# Side chains at a nanobody's interface with an MmcQ/YjbR protein

The target, an MmcQ/YjbR family DNA-binding protein from Oxalobacteraceae: MDLERAKAVCRGFPGATEDIKWSNVLAFSVGGRLFALCGAEAHSTRGMSFKVDAERFLELTDRPGFRPAPYLARAGWVLVARPDALDDAEMAALLHRSYRLIVARLTKKLQLTLENP

The starting binder, a 119-residue nanobody: EVQLVESGGGLVQAGGSLRLFCAASGFTVRKYLMAWLRQAPGKRREWVALILVGGTTVYAKSVKDRFTISRDNAKNTVSLQMNSLKPEDTAIYFCAKENDPDSKDLYSWGQGTQVTVSS

Co-folded model of the target and the binder:
């Protein structure tokens, strides 16, 4: 999945917001909490970082093209350096799973609002 | 139990149209990422179209502007409108549901429906 389509996927999730952080990082959030990070420029080489299930972290970081995200590995975040090398359906599901993991940490009231917009 | 049943496949001439349907049971299609995938003979299964929980759609470059994924919440179905069909679109088409986060597999899919585009 190319980076622009990956950004479009992140924007499409209910209640998703985006902001530029540290002058060059595009950050996607829900309920004020991050679920994905990438480079802000269209041809960025920073890749895409997102949260994965704790049970899947070692399996995923053993795959070619996946590694522990800088500064966020203890929080269960991975970095995909080349998102365009992944199947679009796989990438979209991984991004949505990160979003769902973050939503599960929000208040019950906010969770219900996001499920019933 | 989650079930996905694809229908609407068939033989069509190049330039023609088909509409595929995915009947879902055991879950609400509105609450999940839904997809269409296809597998041509001797090729790997490839992604075709996605519909996100919020209703945003994403397409493979090879089908963009020709195919439209949509959702009917009242019938609990997902459909794929395929226009301007080409012989290269010949494949088995699968409907897929995103699994819950506790699953090892990212998607579950049905048995598929054959689409054959003659020149």
């Amino acid at each position: 999945m190319d980076l622009e389509r990956a950004k479009a996927v992140c924007r499409g999730f209910p209640g998703a917001t985006e902001d530029i952080k540290w002058s060059n990082v595009l950050a996607f959030s829900v309920g004020g909490r991050l679920f994905a990070l990438c480079g802000a420029e269209a041809h960025s080489t920073r890749g895409m970082s997102f949260k994965v299930d704790a049970e899947r972290f070692l399996e995923l970081t053993d795959r070619p093209g996946f590694r522990p995200a800088p500064y966020l590995a203890r929080a269960g975040w991975v970095l995909v350096a080349r998102p365009d090398a992944l199947d679009d359906a796989e990438m979209a599901a991984l991004l949505h799973r990160s979003y769902r993991l973050i939503v599960a940490r929000l208040t019950k009231k906010l969770q219900l609002t996001l499920e019933n917009p | 139990e989650v079930q996905l049943v694809e229908s609407g496949g068939g033989l069509v001439q190049a330039g023609g149209s088909l509409r595929l349907f995915c009947a879902a049971s055991g879950f609400t299609v509105r609450k999940y990422l839904m997809a269409w995938l296809r597998q041509a003979p001797g090729k790997r299964r490839e992604w075709v179209a996605l519909i996100l929980v919020g209703g945003t759609t994403v397409y493979a470059k090879s089908v963009k502007d020709r195919f439209t994924i949509s959702r009917d919440n009242a019938k609990n179905t997902v459909s794929l409108q395929m226009n301007s069909l080409k012989p290269e679109d010949t494949a088995i088409y699968f409907c897929a549901k995103e699994n819950d986060p506790d699953s090892k597999d990212l998607y579950s899919w049905g048995q598929g429906t054959q689409v054959t585009v003659s020149s």

The site centres on a target helix, where small Ala89, Ala92 and Ala93 lead into His96 and positively charged Arg97 and Arg100. The binder's CDR2 loop also covers target Val9, Gly12 and Pro14. Numbering is sequential along each chain, with no antibody scheme, and residues are the binder's unless marked as the target's.

All structures and binding outcomes here are computed predictions, not experimental measurements.

## Round 1: p.Leu33Asn and p.Glu98Pro

Does this pair reduce predicted binding? Yes, sharply. In the starting design, Leu33 rests on target Ala92, while Glu98 hydrogen-bonds to target His96 and pairs with target Arg100. The variant cannot be placed reliably. Lost hydrophobic contact, lost charge or proline's rigid backbone could each be responsible.

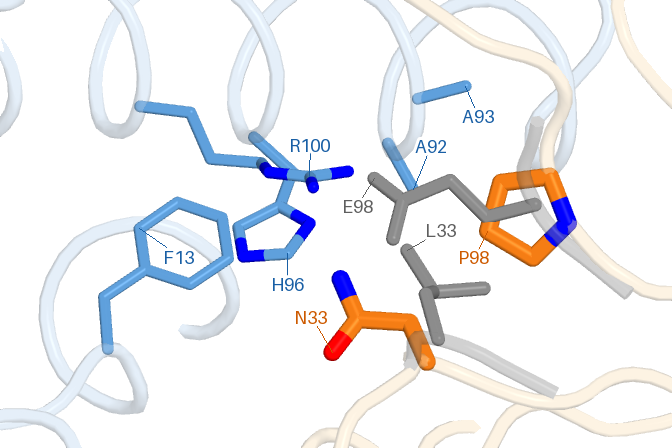
Replacements p.Leu33Asn and p.Glu98Pro are overlaid on the earlier pose, with old side chains gray, new ones orange and target residues, including Ala92, His96 and Arg100, blue. These views use one predicted model apiece and draw its polar contacts as dashes; the discussion ignores those that don't recur across predictions.

## Round 2: p.Tyr32Gln, p.Leu33Asn, p.Val53Leu and p.Tyr107Ile

Is modelled binding impaired by these replacements? Yes, severely, and no dependable pose emerges. Beforehand, Tyr32 grazes target Arg100, Val53 meets target Pro14, and Tyr107 hydrogen-bonds to the backbone of target Ala89, which an isoleucine side chain cannot do. Shared with round 1, p.Leu33Asn is also a suspect.

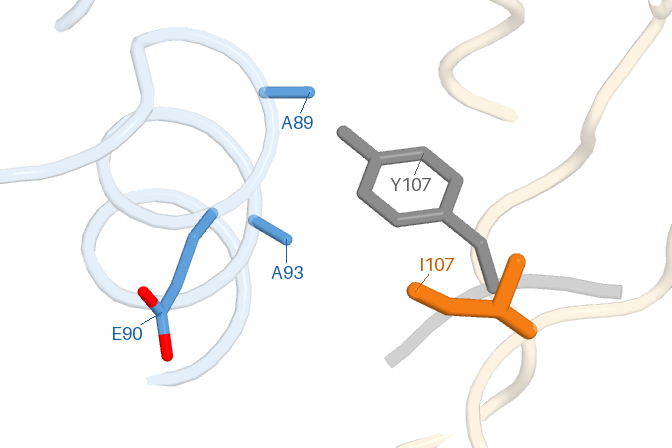
Replacement p.Tyr107Ile is overlaid on the earlier pose beside target Ala89, Glu90 and Ala93.

## Round 3: p.Lys104Pro

Is the p.Lys104Pro variant a predicted improvement over the running best? No, it's on par and is not kept. Either residue at this CDR3 position only brushes target Arg56, so little seems at stake.

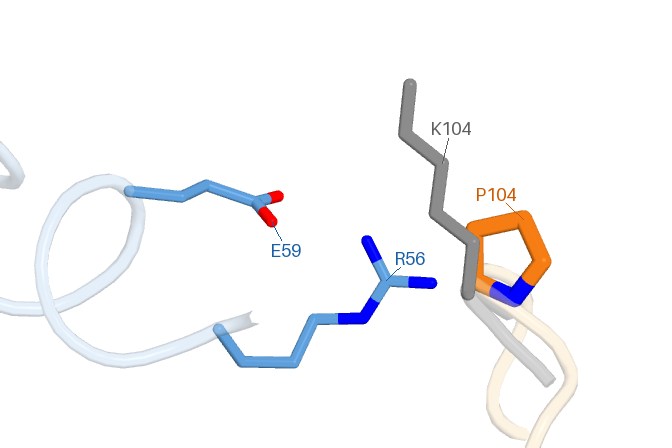
Replacement p.Lys104Pro appears with target Arg56 and Glu59.

## Round 4: p.Asp100Leu

Is p.Asp100Leu predicted to strengthen or weaken binding? Neither, so the starting design stays. CDR3 gives up a salt bridge to target Arg100 and a backbone hydrogen bond to target Arg97. New backbone hydrogen bonds, from Lys31 to target Arg100 and Tyr59 to target Arg5, may compensate.

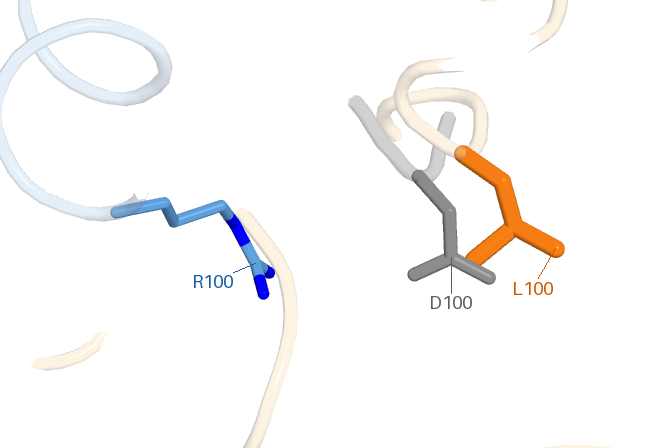
Replacement p.Asp100Leu appears with target Arg100.

## Round 5: p.Leu106Ile

Does p.Leu106Ile reduce predicted binding? No, it increases it greatly, and the variant becomes the running best. In CDR3, Leu106 lies against target Glu90, Ala93 and Leu94, whereas Ile106 meets target Asp53, Arg56 and Arg97 in a shifted pose. Leu33 moves from target Ala92 to target His96, and Arg30 gains a hydrogen bond to target Asn116.

Isoleucine branches closer to the backbone than leucine but is similarly hydrophobic, so shape probably favors the new arrangement.

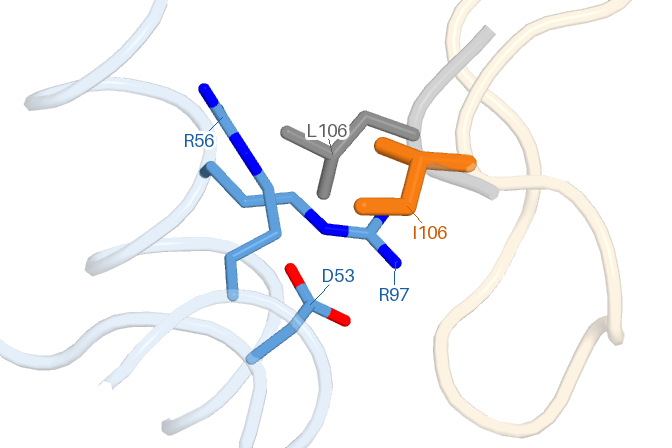
Replacement p.Leu106Ile appears with target Asp53, Arg56 and Arg97, the old binder overlaid on the new pose.

## Round 6: p.Arg30Thr and p.Leu33Tyr

Is computed binding impaired by these CDR1 replacements? Yes, heavily. Thr30 loses arginine's hydrogen bonds to target Asn116 and the backbone of target Glu115. Tyr33 keeps target His96 and adds target Ala93, but Val53 leaves target Pro14. Either shorter reach at 30 or extra bulk at 33 could explain the drop.

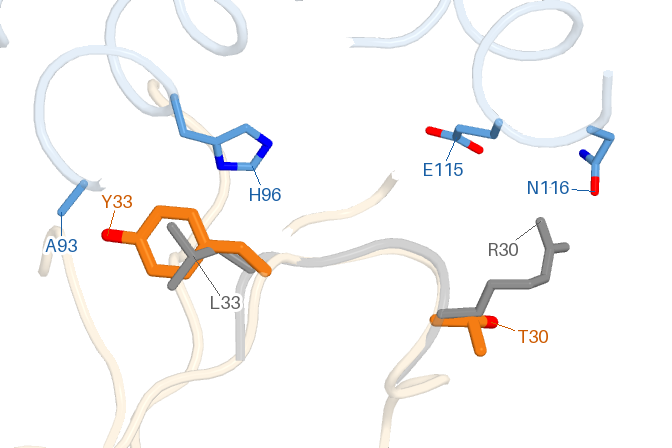
Replacements p.Arg30Thr and p.Leu33Tyr appear with target Ala93, His96, Glu115 and Asn116.

## Round 7: p.Leu33Ser and p.Glu98His

Is this variant a predicted improvement over the running best? No, it's a large step backward, without a trustworthy pose. Leu33 ordinarily presses on target His96 while Glu98 hydrogen-bonds to it. Changing both plausibly undoes that grip, and it removes a negative charge near the target's arginines.

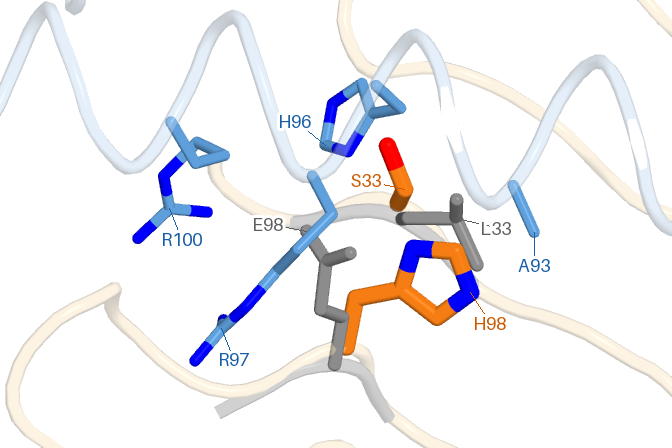
Replacements p.Leu33Ser and p.Glu98His are overlaid on the earlier pose beside target His96, Arg97 and Arg100.

## Round 8: p.Arg30Lys and p.Leu50Phe

Is this pair predicted to strengthen or weaken binding? To weaken it, by a wide margin. Lys30 retains arginine's charge but not its hydrogen bonds. In CDR2, Leu50 covers target Ala89 and Ala93, while Phe50 covers target Ala92 and Ala93. The ring may be too bulky against the helix, though neither replacement is tested alone.

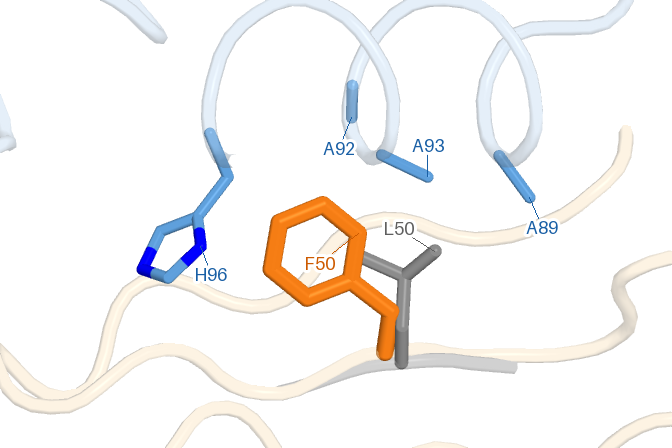
Replacement p.Leu50Phe appears with target Ala89, Ala92 and Ala93.

## Round 9: p.Leu52Ser

Does p.Leu52Ser reduce modelled binding? Yes, greatly. Leu52 in CDR2 nestles against target Phe13 and His96, whereas serine scarcely reaches the former. The pose shifts, and framework Trp47 loses target Glu90 and Ala93. A small polar side chain apparently cannot replace leucine's hydrophobic bulk against these rings.

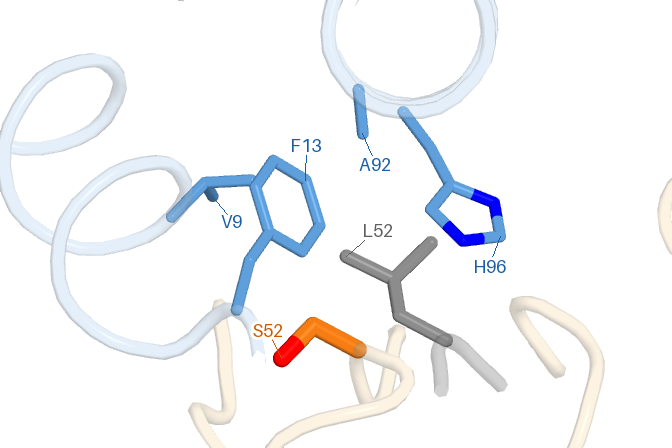
Replacement p.Leu52Ser appears with target Phe13 and His96.

## Round 10: p.Glu98Thr

Is predicted binding impaired by p.Glu98Thr? Yes, it's impaired. Glu98 in CDR3 hydrogen-bonds to target His96 and leans on target Arg97. Threonine makes no lasting contact, and in the altered pose Leu52 also leaves target His96. Glutamate's length and charge probably both suit this basic patch.

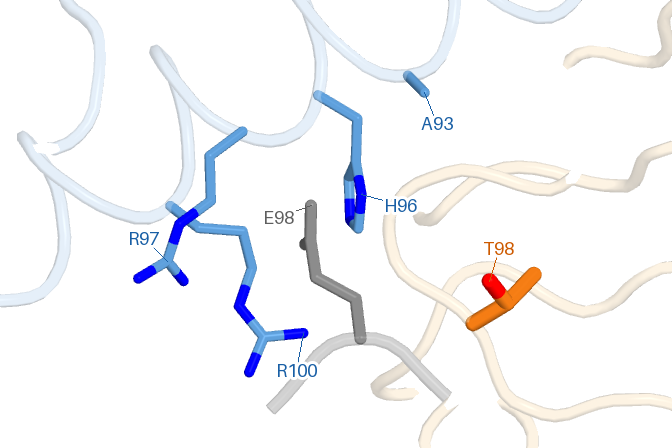
Replacement p.Glu98Thr appears with target His96, Arg97 and Arg100.

## Round 11: p.Lys31Glu

Is p.Lys31Glu expected to improve on the running best? No, it's on par and is set aside. Lys31 in CDR1 only skims target Arg100 and Glu115, and glutamate finds no stable partner. Arg30 loses its hydrogen bonds too, suggesting that their loss alone does not explain rounds 6 and 8.

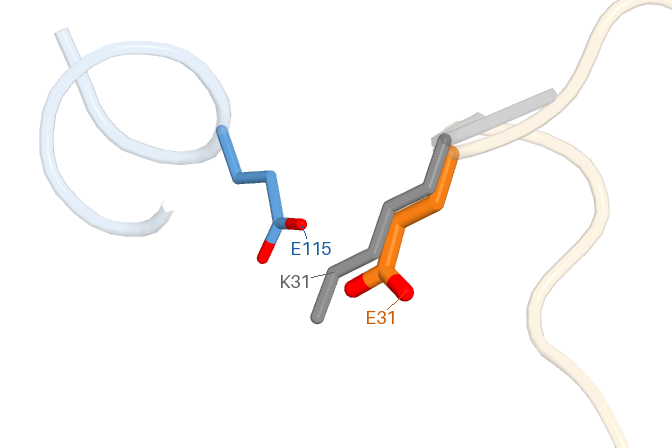
Replacement p.Lys31Glu appears with target Glu115.

## Round 12: p.Val53Leu and p.Ile106Lys

Is this variant predicted to strengthen or weaken binding? To strengthen it, and both replacements carry forward. The longer Leu53 retains target Pro14 and His96 and reaches target Tyr99. Lys106 trades isoleucine's packing for salt bridges to target Asp53 and Glu55, despite the like charge of target Arg97 nearby. Glu98 now pairs with that arginine. Either replacement could supply the gain.

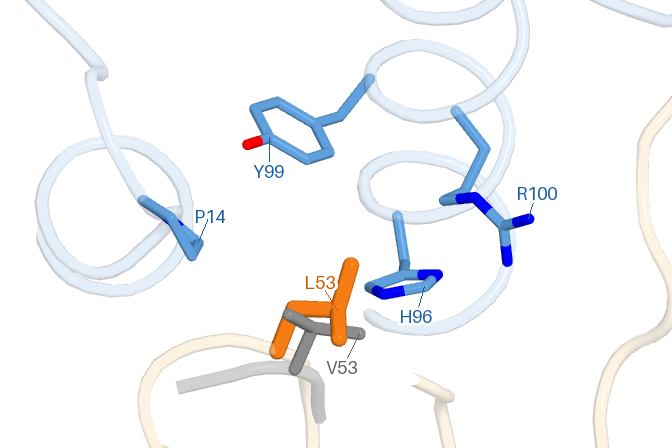
Replacement p.Val53Leu appears with target Pro14, His96 and Tyr99.

## Round 13: p.Tyr59Phe

Does p.Tyr59Phe reduce computed binding? No, it holds, and the running best is unchanged. Both rings sit loosely near target Asp88 and Ala89, so this CDR2 hydroxyl seems dispensable.

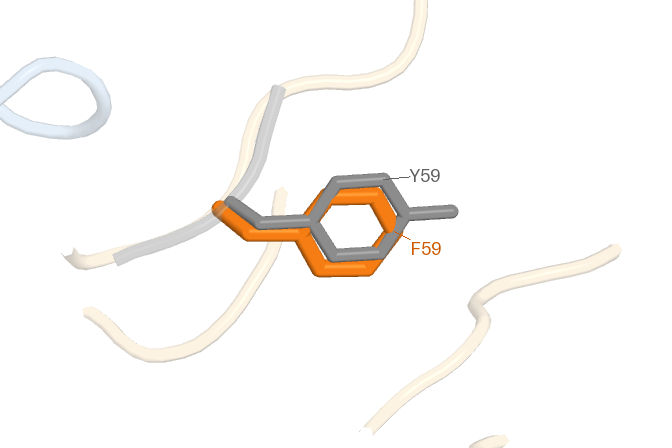
Replacement p.Tyr59Phe appears with no target residue near enough to draw.

## Round 14: p.Leu53Thr

Is predicted binding impaired by p.Leu53Thr? No, it's preserved, though Leu53 stays in the running best. Threonine loses target Tyr99 but still touches target Pro14 and His96, and its new hydrogen bond to that histidine may offset the loss.

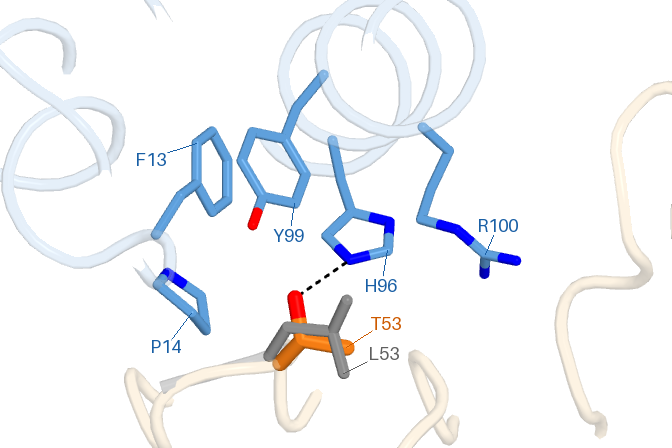
Replacement p.Leu53Thr appears with target Pro14, His96 and Tyr99.

## Round 15: p.Leu53Trp, p.Val58Arg, p.Asp100Gln and p.Lys106Asn

Is this variant a predicted improvement over the running best? No, it's a major step backward. Trp53 adds contact with target Arg100, but Arg58 loses valine's contact with target Asp88. Gln100 and Asn106 forfeit their predecessors' salt bridges, although Asn106 hydrogen-bonds to target Asp53 and Arg97. Lost charge pairing and a bulkier CDR2 are both plausible causes.

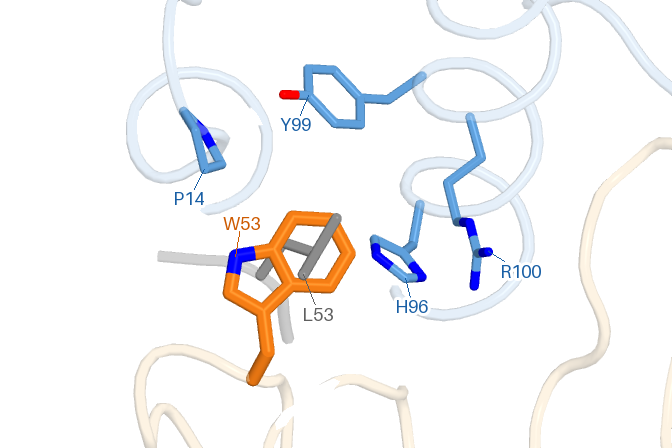
Replacement p.Leu53Trp appears with target Pro14, His96, Tyr99 and Arg100.

## Round 16: p.Leu33Val, p.Gly54Arg, p.Thr57Ser and p.Pro101Gly

Is this set predicted to strengthen or weaken binding? To weaken it drastically, leaving the pose uncertain. In the running best, Pro101 lies on target Arg100, Leu101 and Ala104, Gly54 sits near target Gly12 and Pro14, and Thr57's backbone bonds to target Arg5. Glycine may loosen CDR3, arginine may crowd CDR2, and Val33 may fall short of target His96.

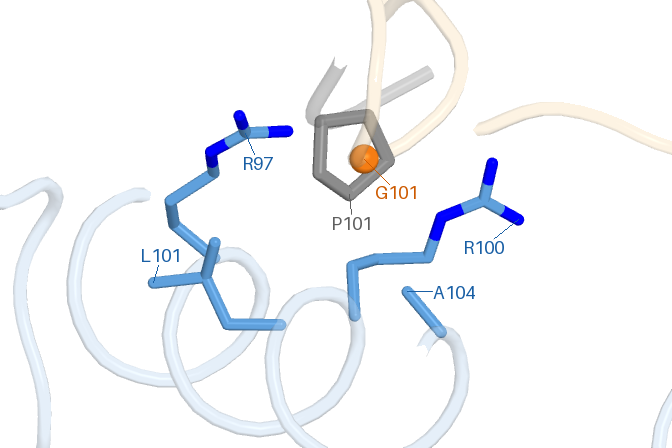
Replacement p.Pro101Gly appears with target Arg100, Leu101 and Ala104.

## Round 17: p.Leu33Gln, p.Thr57Val, p.Val58Tyr and p.Tyr59Ile

Do these replacements reduce modelled binding? Yes, steeply, and no convincing pose remains to show why. Glutamine puts a polar group where Leu33 meets target His96, and tyrosine may overfill Val58's place against target Asp88 and Ala92. The replacements at 57 and 59 could also contribute.

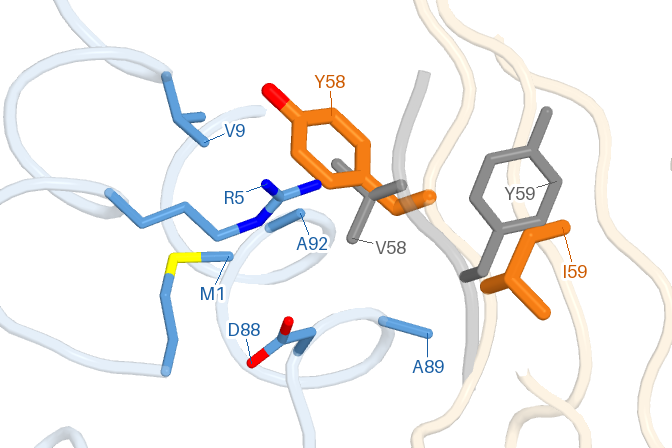
Replacements p.Val58Tyr and p.Tyr59Ile are overlaid on the earlier pose beside target Asp88, Ala89 and Ala92.

## Round 18: p.Lys31Leu, p.Thr57Glu, p.Ser103Glu and p.Lys106Ile

Is predicted binding impaired by this set? Not at all; it's enhanced, and the whole set is kept. Leu31 settles against target Glu115, which lysine only grazes. Glu57 preserves the backbone hydrogen bond to target Arg5, and position 103 still has no steady partner. Ile106 gives up lysine's salt bridges and again lies against target Asp53, Arg56 and Arg97.

Every replacement makes the binder more negative, which may suit this arginine-rich site, but none can be credited individually.

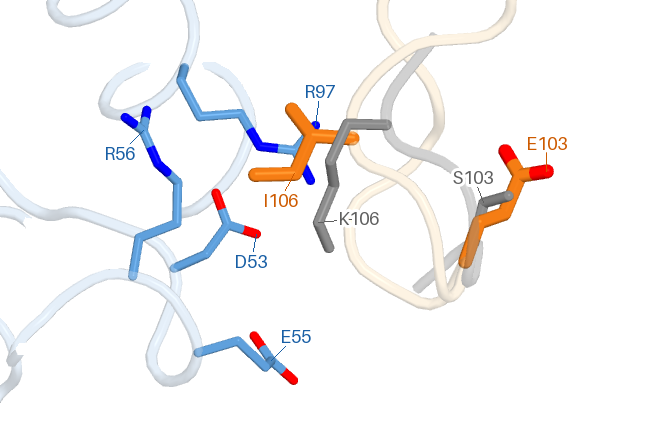
Replacements p.Lys106Ile and p.Ser103Glu appear with target Asp53, Glu55, Arg56 and Arg97.

## The resulting design

The overall best comes from round 18 and is predicted to bind far better than the start, with a confidently modelled interface. It carries p.Lys31Leu, p.Val53Leu, p.Thr57Glu, p.Ser103Glu and p.Leu106Ile.

Its sequence: EVQLVESGGGLVQAGGSLRLFCAASGFTVRLYLMAWLRQAPGKRREWVALILLGGTEVYAKSVKDRFTISRDNAKNTVSLQMNSLKPEDTAIYFCAKENDPDEKDIYSWGQGTQVTVSS

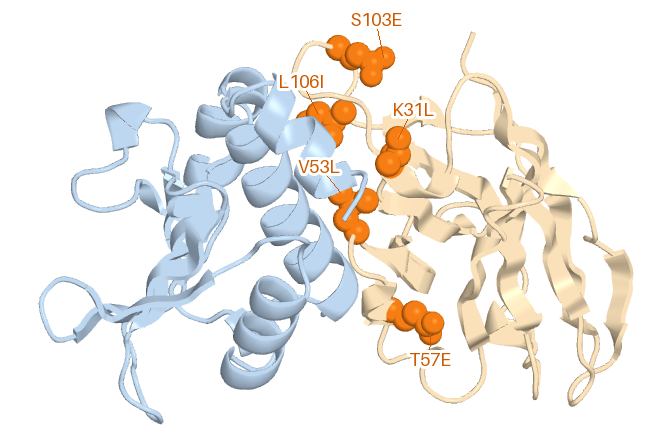
The whole final complex shows the target in pale blue, the binder in pale orange and side chains that differ from the start as orange spheres.

## What this target wants from a binder

The predictions favor medium-sized hydrophobic side chains around target His96, supplied by Leu33, Leu52 and Leu53, with Trp47 and Leu50 covering target Ala89 and Ala93. The evidence for Leu52 is direct. Every variant replacing Leu33 fares far worse, though always alongside other replacements. Position 53 also accepts threonine.

Facing target His96, Arg97 and Arg100, the models favor long, acidic Glu98. Asp100 also pairs with target Arg100, but is replaceable in the starting design. At 106, isoleucine far outperforms leucine, and lysine appears workable beside target Asp53 and Glu55. Peripheral positions 31, 59 and 104 tolerate the single replacements tried.

The predictions argue against a small polar residue at 52 and a short neutral one at 98. Less certainly, since the replacements come in groups, they discourage replacing Leu33 or Pro101 and putting bulky side chains at 50, 53, 54 or 58.